Side-chain changes in an antibody Fv against an ArsR/SmtB family transcription factor

The surface this Fv covers is a patchwork of loops, strands and parts of helices, with acidic and basic side chains close together and a few nonpolar ones among them. It belongs to a metalloregulator ArsR/SmtB family transcription factor from Actinomycetota. All structures and outcomes here come from computational predictions assessed at the interface, not from measurements.

Target sequence: MPENVERRPRRVGARSAPALAAEGRPQIHRVKAEFFRAIGHPVRVRILELLRDGERSVGDLQAALTIDSSGTSQHLGALRKQGLLESRREGTSVYYRVKDPRTFQLLEVARQILTGHFEDHQAILGELSRTEPSSPRGKDGK

Starting Fv: VH: QVQLQESGPGLVKPSQTLSLTCSFSGFSLSTSGVGVGWIRQPSGKGLEWLAHIINLDNKDYNPSLKSRLTISKDTSKNQVSLKITSVTAADTAVYFCAHLRHRPYSFQYWGQGTLVTVSS VL: DIQMTQSTSSLSASVGDRVTITCRASQSIGYYFNWYQQKPGKAVKLLIYYAMLLRSGVPSRFSGSGSGTDYTLTISSLQQEDFATYFCQQGYDPPLTFGQGTKLEIK

Predicted complex (target, then binder):
């Protein structure tokens, strides 16, 4: 059995968030919550999806979102602040890319969970339908 | 559907300039982070990157051949060209063009390749 | 320049085997790493990019792993169509470089 988190390798003079501050130990669940909160917006999920195949300029991202993305720079900034995106400037254009491709594995796991959830809902709905009259009135007079 | 097709002379004499053309469809070079690159493979050997063009005018060349290489585009024809000057027998290879994404650099769609033989 | 080394030039295996092909970069390149498949008479095919992401249409028996300098391509249950030459490639910085290739042959 592992001991509690404060027994993790602590070293004097070295500090990283969140691993080393045992009696000032970072609350990892809060760090995780902020990370998921940054992802938890339809526009930000869509931005991550658009970046799966490589970097894109802000202009290309705005055009691809097509939903009047006046807050596009705010969404990109939110993702970058949480370490999900990197940016670079080339001439007058700013480009964004996903920093760690495990971000896409996270999204795929989320899709798999949601797919299983829909299948469970369909099974439940199917059972509810079988407990109701399937055709209580018969067919319409067509 | 992304497609690329190489065309070239088949046979080139030593010291001449080899000119290759990549004709493509299904994507645009005006899209950010998209480009075309050239890769060659001598018979029975590995793959060697030569050059690429990304984002309209961002070009990179293999430094071992840089003084001999020129990559250019013709956006009206959906073509990218590569020239290699002063060819020798060492330039005999199959030449591929490929659709390239920037950062990370990945070659997502490849042409079938065209053989170029440099003969004395 | 970043050198990519595939220490095994050929590998013999049978259908159904689990196969592992390795590649090493001469410096840390993080996730900027790709795997390609080449068969005679066919276009070169990108299998895995960003070290671990499967290209659309690539069977799930293929997987990639690694970050830093050491990378692995795994085929969990080898199929007849998987006999080919596999190349690694760094996508970190020009000059872009490929490994020498690993030819996967029928045992």
């Amino acid at each position: 059995m592992p001991e509690n988190v404060e027994r993790r390798p602590r070293r004097v003079g070295a500090r990283s968030a969140p691993a080393l501050a045992a009696e000032g130990r970072p609350q990892i669940h809060r760090v995780k919550a902020e990370f998921f909160r940054a992802i938890g917006h339809p526009v930000r999920v869509r931005i991550l999806e658009l970046l799966r195949d490589g970097e894109r300029s802000v202009g290309d991202l705005q055009a691809a979102l097509t939903i009047d993305s006046s807050g596009t720079s705010q969404h990109l900034g939110a993702l970058r602040k949480q370490g999900l995106l990197e940016s670079r400037r080339e001439g007058t254009s700013v480009y964004y890319r996903v920093k760690d491709p495990r971000t896409f594995q996270l999204l795929e796991v989320a899709r798999q969970i949601l797919t299983g959830h829909f299948e469970d809902h369909q099974a439940i709905l199917g059972e509810l339908s079988r407990t109701e009259p399937s055709s209580p009135r018969g067919k319409d007079g067509k | 559907q992304v497609q690329l097709q190489e065309s070239g002379p088949g046979l080139v004499k030593p010291s001449q300039t080899l000119s290759l053309t990549c004709s493509f469809s299904g994507f645009s070079l005006s899209t950010s982070g998209v480009g075309v690159g050239w890769i060659r493979q001598p018979s029975g050997k590995g793959l060697e990157w030569l050059a690429h063009i990304i984002n309209l005018d961002n070009k990179d060349y293999n430094p071992s051949l840089k003084s001999r290489l020129t990559i250019s585009k013709d956006t009206s024809k959906n073509q990218v060209s590569l020239k290699i000057t002063s060819v020798t027998a060492a330039d005999t290879a199959v030449y591929f063009c490929a659709h390239l994404r920037h950062r990370p650099y990945s070659f997502q769609y490849w042409g079938q390749g065209t053989l170029v033989t440099v003969s004395s | 320049d970043i050198q990519m080394t595939q220490s095994t030039s050929s590998l013999s295996a049978s259908v159904g085997d689990r196969v592992t092909i390795t590649c090493r970069a001469s410096q840390s390149i993080g996730y900027y790493f790709n795997w390609y498949q080449q068969k005679p008479g066919k276009a070169v095919k990108l299998l895995i990019y960003y070290a671990m992401l499967l290209r659309s249409g690539v069977p799930s028996r293929f997987s990639g792993s690694g970050s830093g300098t050491d990378y692995t391509l795994t085929i969990s249950s080898l199929q007849q169509e998987d006999f080919a030459t596999y190349f690694c490639q760094q996508g970190y910085d020009p000059p872009l470089t490929f490994g020498q290739g690993t030819k996967l042959e029928i045992k």

Numbering runs sequentially along each chain, with no antibody numbering scheme. Fv residues are marked heavy or light. On the target, the site takes in R52 to S57 and nearby D60, the strand residues E86, R88, E90, Y95, R97 and V98, and a loop and helix from K99 to Q105. Each step is made on the best design so far and compared with it.

Step 1 is heavy G35V in CDR-H1, and predicted binding is improved. The starting Fv cannot be placed reliably on the target, so there are no earlier contacts to compare, and the new valine has no consistent partner on the target. The contacts therefore don't explain the gain. Replacing a flexible glycine with a branched side chain may steady the base of the loop, but that is an inference. The change is kept.

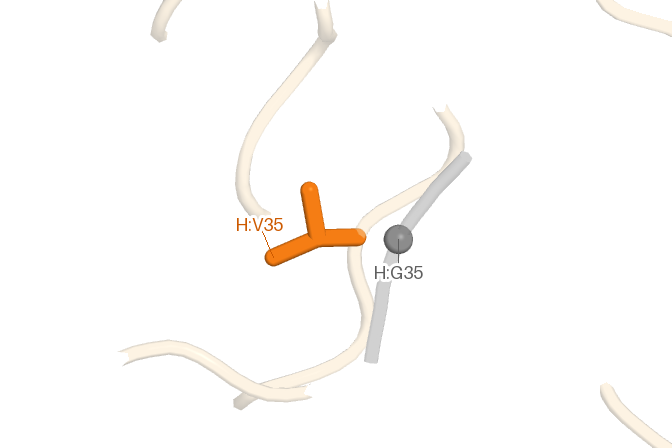
Heavy G35V, with the old residue in gray and the new one in orange; target residues, blue in the close-ups, are too distant to appear here. These views use one predicted model apiece and draw its polar contacts as dashes; the text counts only contacts that most of the models share.

Step 2 combines heavy R101A/light L53Y, and the result is a far poorer predicted binder. Beforehand, heavy R101 in CDR-H3 lies against target D53 and R56 and hydrogen bonds to the backbone of target E55, while light L53 in CDR-L2 rests on target F104. Afterwards the Fv has no dependable modelled position. One change strips a side chain back and the other adds bulk, and this step cannot divide the blame between them. Both are dropped.

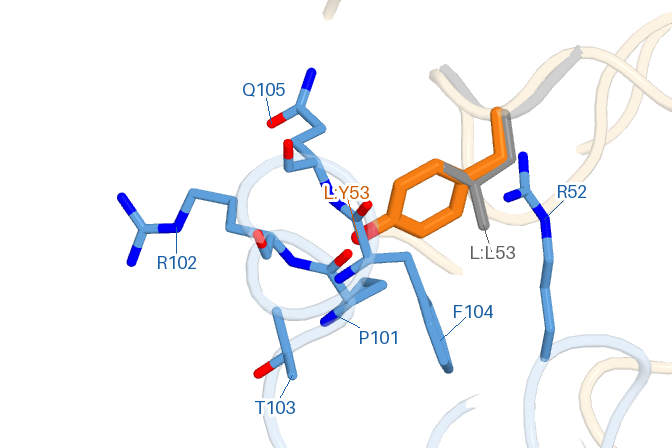
Light L53Y, with the variant laid onto the earlier design's pose, beside target R52, P101, F104 and Q105.

With light Y32D/M52L in step 3, the modelled interaction gets much stronger. Light Y32 in CDR-L1 hydrogen bonds to target R97, and aspartate turns that contact into a salt bridge. At light 52, leucine covers the same target residues as methionine: P101, R102 and Q105. Elsewhere, heavy R103 settles against target E55 and R88, while heavy S32 loses its contacts with target S57 and Y95, and heavy R101 loses its hydrogen bond. The new charge pair is the most obvious explanation, but neither change is tested alone, so the credit stays with the pair. Both carry forward.

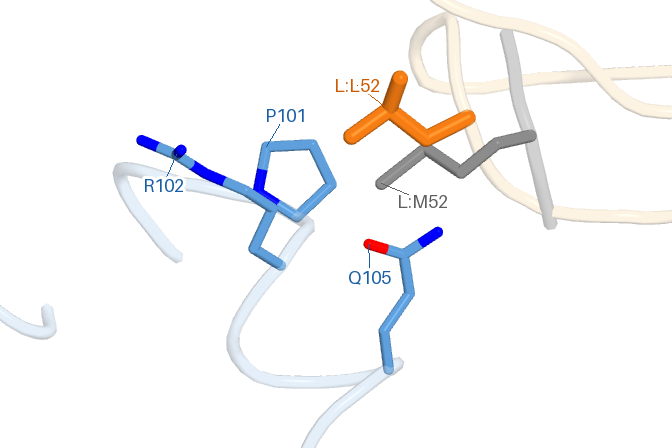
Light M52L next to target P101, R102 and Q105.

Step 4, light Y31R in CDR-L1, is predicted to be severely damaging. The tyrosine lies across target D100 and P101 and hydrogen bonds to target R102. With arginine there, the prediction no longer settles on a convincing complex. Target D100 might look like a partner for a positive charge, but target R102 is also close, and repulsion plus the loss of the ring could outweigh any attraction. The tyrosine stays.

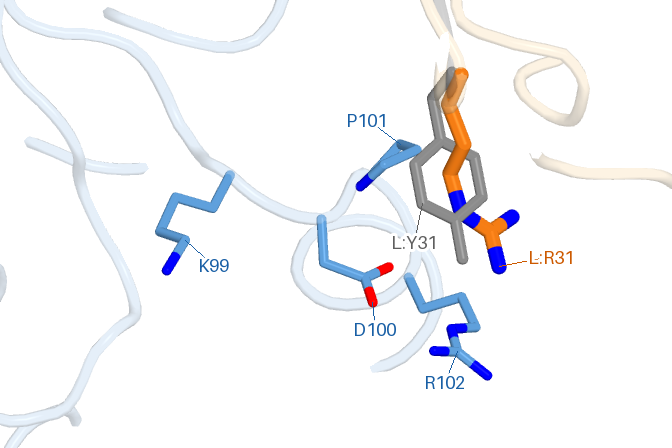
Light Y31R, superimposed on the earlier design's pose, with target K99, D100, P101 and R102.

Step 5 makes light L53Y by itself, and predicted binding is sharply reduced. In the best design so far, this leucine makes nonpolar contact with target P101 and F104, whereas the tyrosine variant cannot be positioned with any certainty. A longer, rigid side chain with a polar tip probably fits this spot badly. That could be enough to account for step 2, although the background there is different. Leucine is retained.

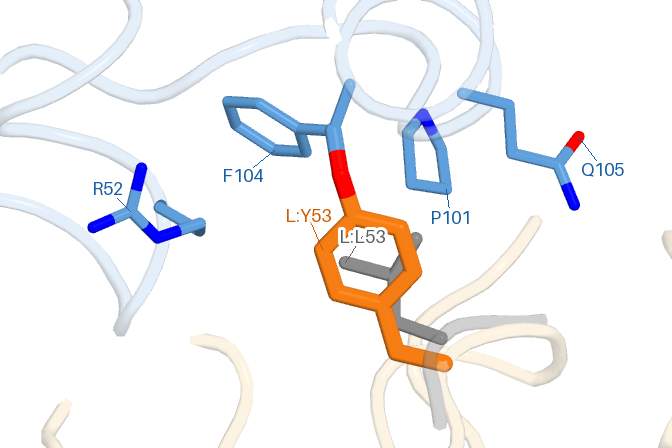
Light L53Y among target R52, P101, F104 and Q105.

Light L53 and its neighbours are left alone in step 6, where light Y31A gives a poorer predicted binder. Alanine still touches target P101, but the contact with target D100 and the hydrogen bond to target R102 are gone, and light L53 slips off target P101. The penalty is smaller than with arginine, which suggests that removing the tyrosine has one cost and putting a long, positive side chain in its place adds another. The change is not kept.

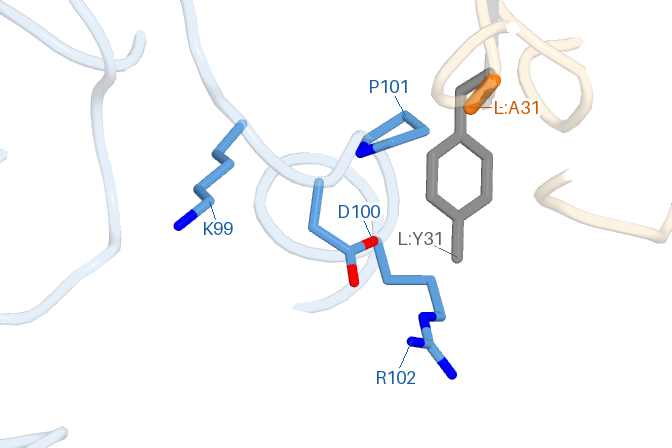
Light Y31A opposite target K99, D100, P101 and R102.

Step 7 is heavy H102R in CDR-H3, and it is predicted to be advantageous. Histidine hydrogen bonds to target E55 and R88. Arginine forms salt bridges with target E55 and E90, lies along E55 and shares a backbone-to-backbone hydrogen bond with it. It also sits near the like-charged target R88, but reaching the glutamates apparently more than pays for that. Heavy R103 gains a salt bridge to target E86 and contact with target R97, and heavy Q108 gains a hydrogen bond to the backbone of target D53, though light Y50 leaves target F104. This becomes the best design so far.

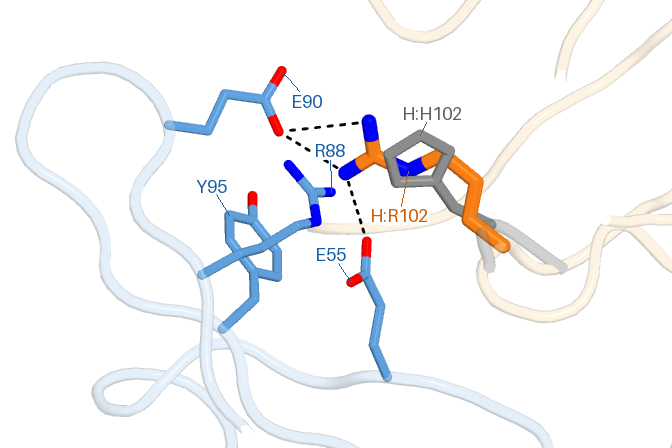
Heavy H102R with target E55, R88, E90 and Y95.

In step 8, light Y50G in CDR-L2, the modelled interaction gets weaker. The tyrosine hydrogen bonds to the backbone of target V98 and K99 and leans on target P101, while glycine only grazes the proline. The neighbours suffer too: light Y49 loses its hydrogen bond to the backbone of target R52, and light L52 comes away from target P101. The ring probably both grips the target and helps position this part of the light chain, and it stays.

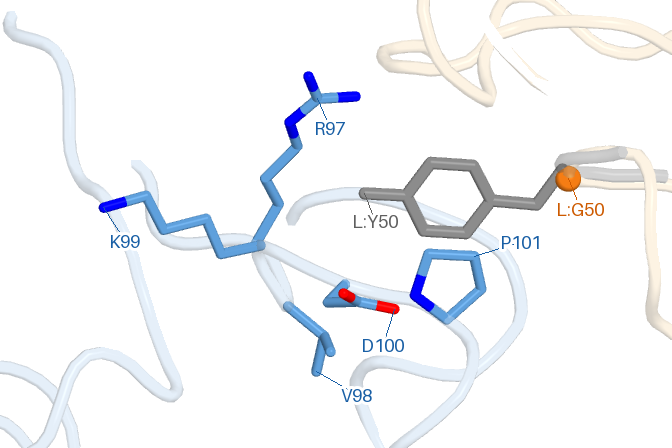
Light Y50G beside the target stretch from R97 to P101.

Step 9 changes a framework residue, light Y49E, and predicted binding is reduced. Despite lying outside the CDRs, this tyrosine nestles against target R52 and D53 and hydrogen bonds to both. Glutamate holds on to neither, perhaps because it is shorter and target D53 repels it. CDR-H3 also shifts, with heavy R101 gaining contacts while heavy R102 loosens on target E55 and heavy R103 loses its salt bridge to target E86. The change is discarded.

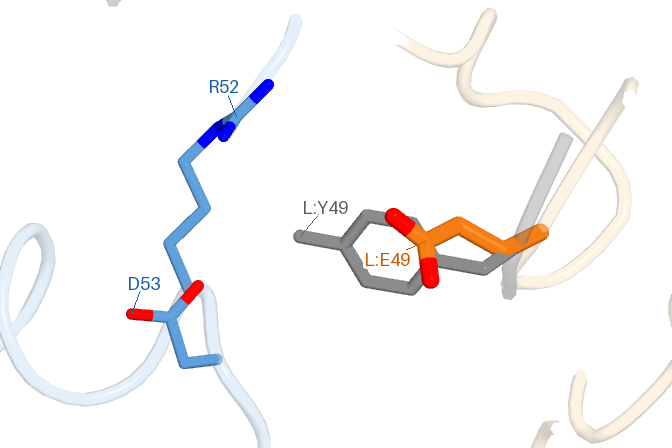
Light Y49E facing target R52 and D53.

Step 10, heavy R101K/light L52V, is expected to give a weaker binder. Both changes are conservative. Lysine hydrogen bonds to the backbone of target D53, whereas the arginine in the best design so far bonds to that of target E55. Valine keeps leucine's contacts with target P101 and Q105. Some contacts appear elsewhere, including a hydrogen bond from heavy S32 to target Y95, but heavy R102 and heavy Q108 lose their bonds to the target backbone. Those losses may matter, though they can't be pinned on either change. Neither is kept.

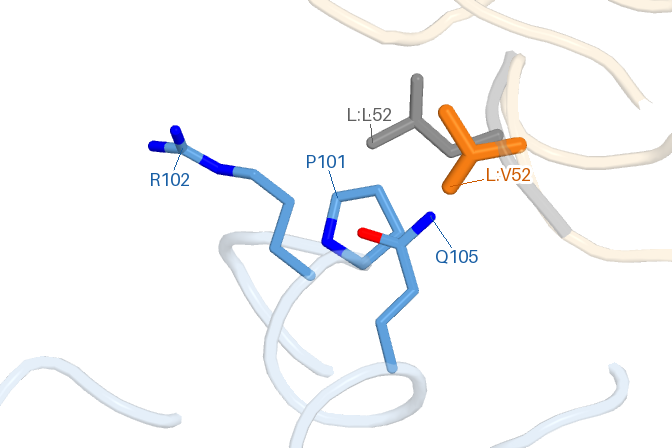
Light L52V alongside target P101, R102 and Q105.

Heavy R101N, in step 11, leaves predicted binding essentially unchanged. Asparagine gives up the bond to the target E55 backbone, touches target D53 and bonds to its backbone instead, and removes a positive charge from beside target R56. Around it, heavy R103 gains a backbone bond to target E55 but loses its salt bridge to target E86, among other gains and losses that seem to cancel. Arginine does not appear essential here, but with no gain the best design so far keeps it.

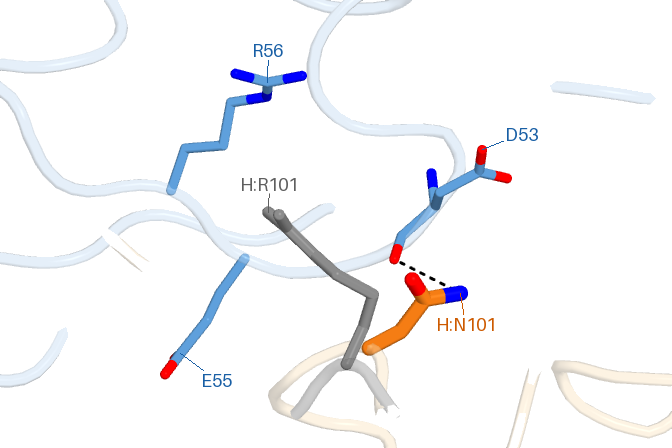
Heavy R101N near target D53, E55 and R56.

Step 12 pairs heavy R102Y/light Y49P and is predicted to be damaging. Tyrosine at heavy 102 lies against target E55 and R88 but cannot make the salt bridges to target E55 and E90. Proline at light 49 loses the tyrosine's hold on target R52 and D53, and could also strain the framework. Either loss is a plausible cause, and both changes are rejected.

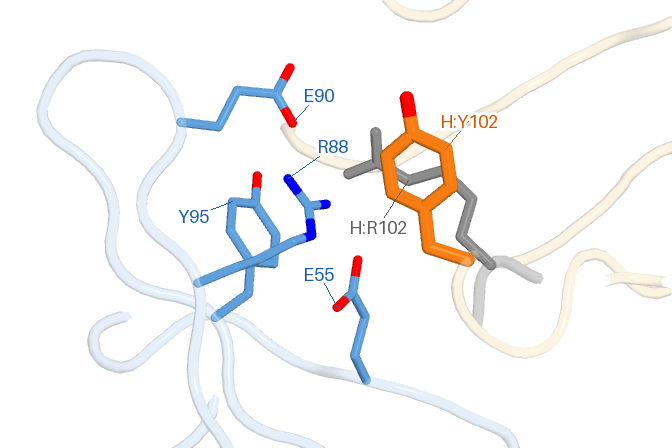
Heavy R102Y with target E55, R88, E90 and Y95.

Step 13, heavy R102W alone, yields a poorer predicted binder. Tryptophan preserves the backbone hydrogen bond with target E55 and rests against target E90, but the salt bridges disappear. Heavy N58 also loses its hydrogen bond to target E90, and heavy R103 loses its salt bridge to target E86 and its packing against target R97. Taken with the histidine result, this suggests that the position benefits from a long, positive side chain more than from a ring. Arginine remains.

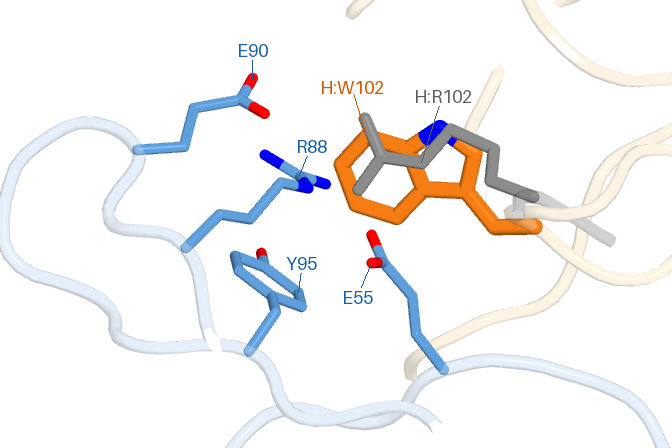
Heavy R102W among target E55, R88, E90 and Y95.

In step 14, heavy R103W/light G30K is predicted to be tolerated, with no clear gain or loss. Heavy R103 makes salt bridges with target E55 and E86 but also lies against the like-charged target R88 and R97. Tryptophan spreads over those same residues and reaches target S87 and Y96. Broader packing and less repulsion may make up for the lost salt bridges. Light 30 makes no lasting target contact as glycine or lysine, though an indirect effect can't be excluded. The pair is not carried forward.

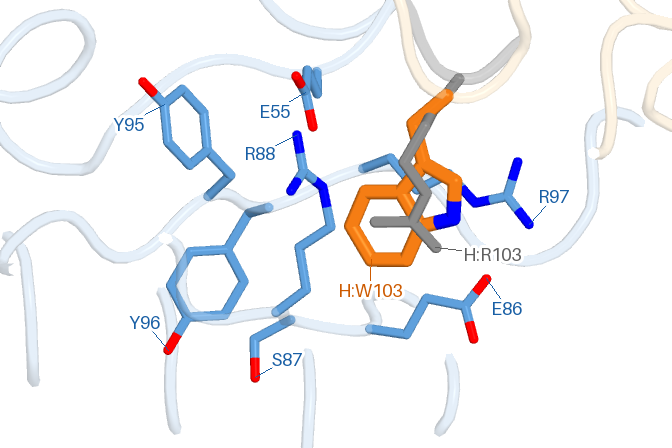
Heavy R103W against target E55, E86, S87, R88, Y95, Y96 and R97.

Step 15 is light L54N in CDR-L2, and predicted binding is about the same. Leucine and asparagine each only brush target R52, so this side chain probably contributes little at the rim of the interface. The best design so far keeps leucine.

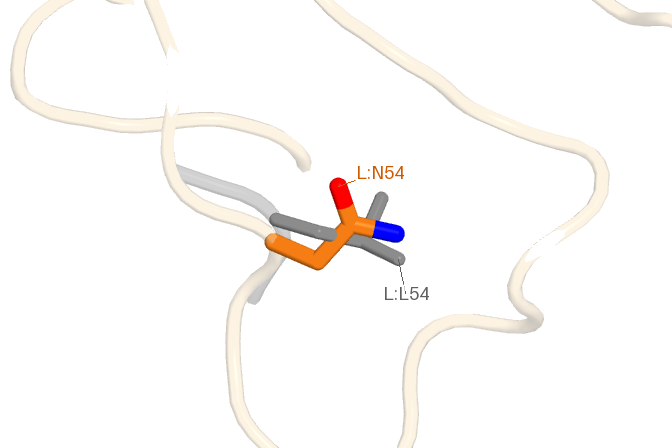
Light L54N, with no target residue near enough to be drawn.

With light L53W in step 16, the modelled interaction gets weaker. Tryptophan keeps contact with target F104 but leaves target P101 for target R52 and E108, and light Y49 loses a hydrogen bond to target R52. The larger ring seems to find room by pointing away from the proline, at a cost to its neighbour. Both aromatics do worse than leucine, although the bigger one does less harm than tyrosine, so size cannot be the whole explanation. The change is dropped.

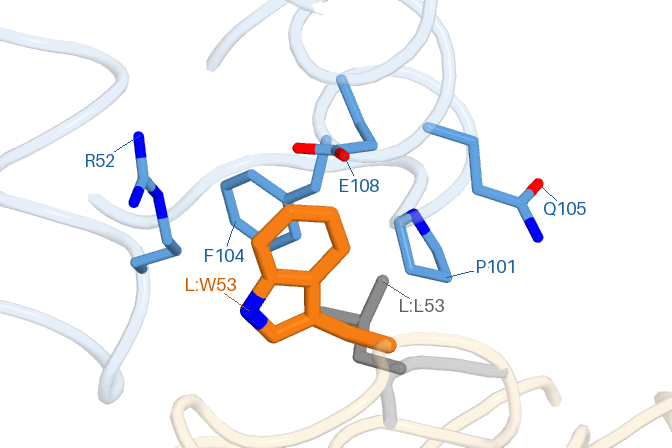
Light L53W beside target R52, P101, F104, Q105 and E108.

The best design overall is the one from step 7, carrying heavy G35V/H102R and light Y32D/M52L. It is a far better predicted binder than the start, with moderate confidence in its modelled interface.

Final Fv: VH: QVQLQESGPGLVKPSQTLSLTCSFSGFSLSTSGVVVGWIRQPSGKGLEWLAHIINLDNKDYNPSLKSRLTISKDTSKNQVSLKITSVTAADTAVYFCAHLRRRPYSFQYWGQGTLVTVSS VL: DIQMTQSTSSLSASVGDRVTITCRASQSIGYDFNWYQQKPGKAVKLLIYYALLLRSGVPSRFSGSGSGTDYTLTISSLQQEDFATYFCQQGYDPPLTFGQGTKLEIK

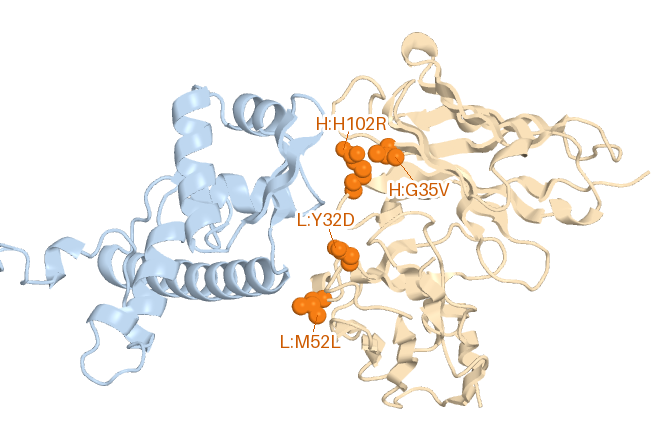
The whole final complex, with the target in pale blue, the Fv in pale orange and the side chains that differ from the start as orange spheres.

Against this target, the predictions favor charges matched to their immediate neighbours. Arginine at heavy 102 reaches target E55 and E90, and aspartate at light 32, introduced together with leucine at light 52, pairs with target R97. They also favor tyrosines at light 31, 49 and 50, which combine packing with hydrogen bonds to target R52, D53 and the stretch from V98 to R102. Leucine suits light 53, against target P101 and F104. Valine is preferred to glycine at heavy 35 even without a target contact. Heavy S32, N58 and Q108 add hydrogen bonds to target D60, E90 and D53 respectively, but are never varied.

There is more latitude at heavy 101, which accepts asparagine, at light 54, which does too, and at heavy 103, which accepts tryptophan at least alongside light G30K. Conservative changes are not automatically safe, as heavy R101K/light L52V shows. The predictions disfavor trading the charge at heavy 102 for a ring and replacing the tyrosines at light 31, 49 or 50, and they go most strongly against arginine at light 31 and tyrosine at light 53.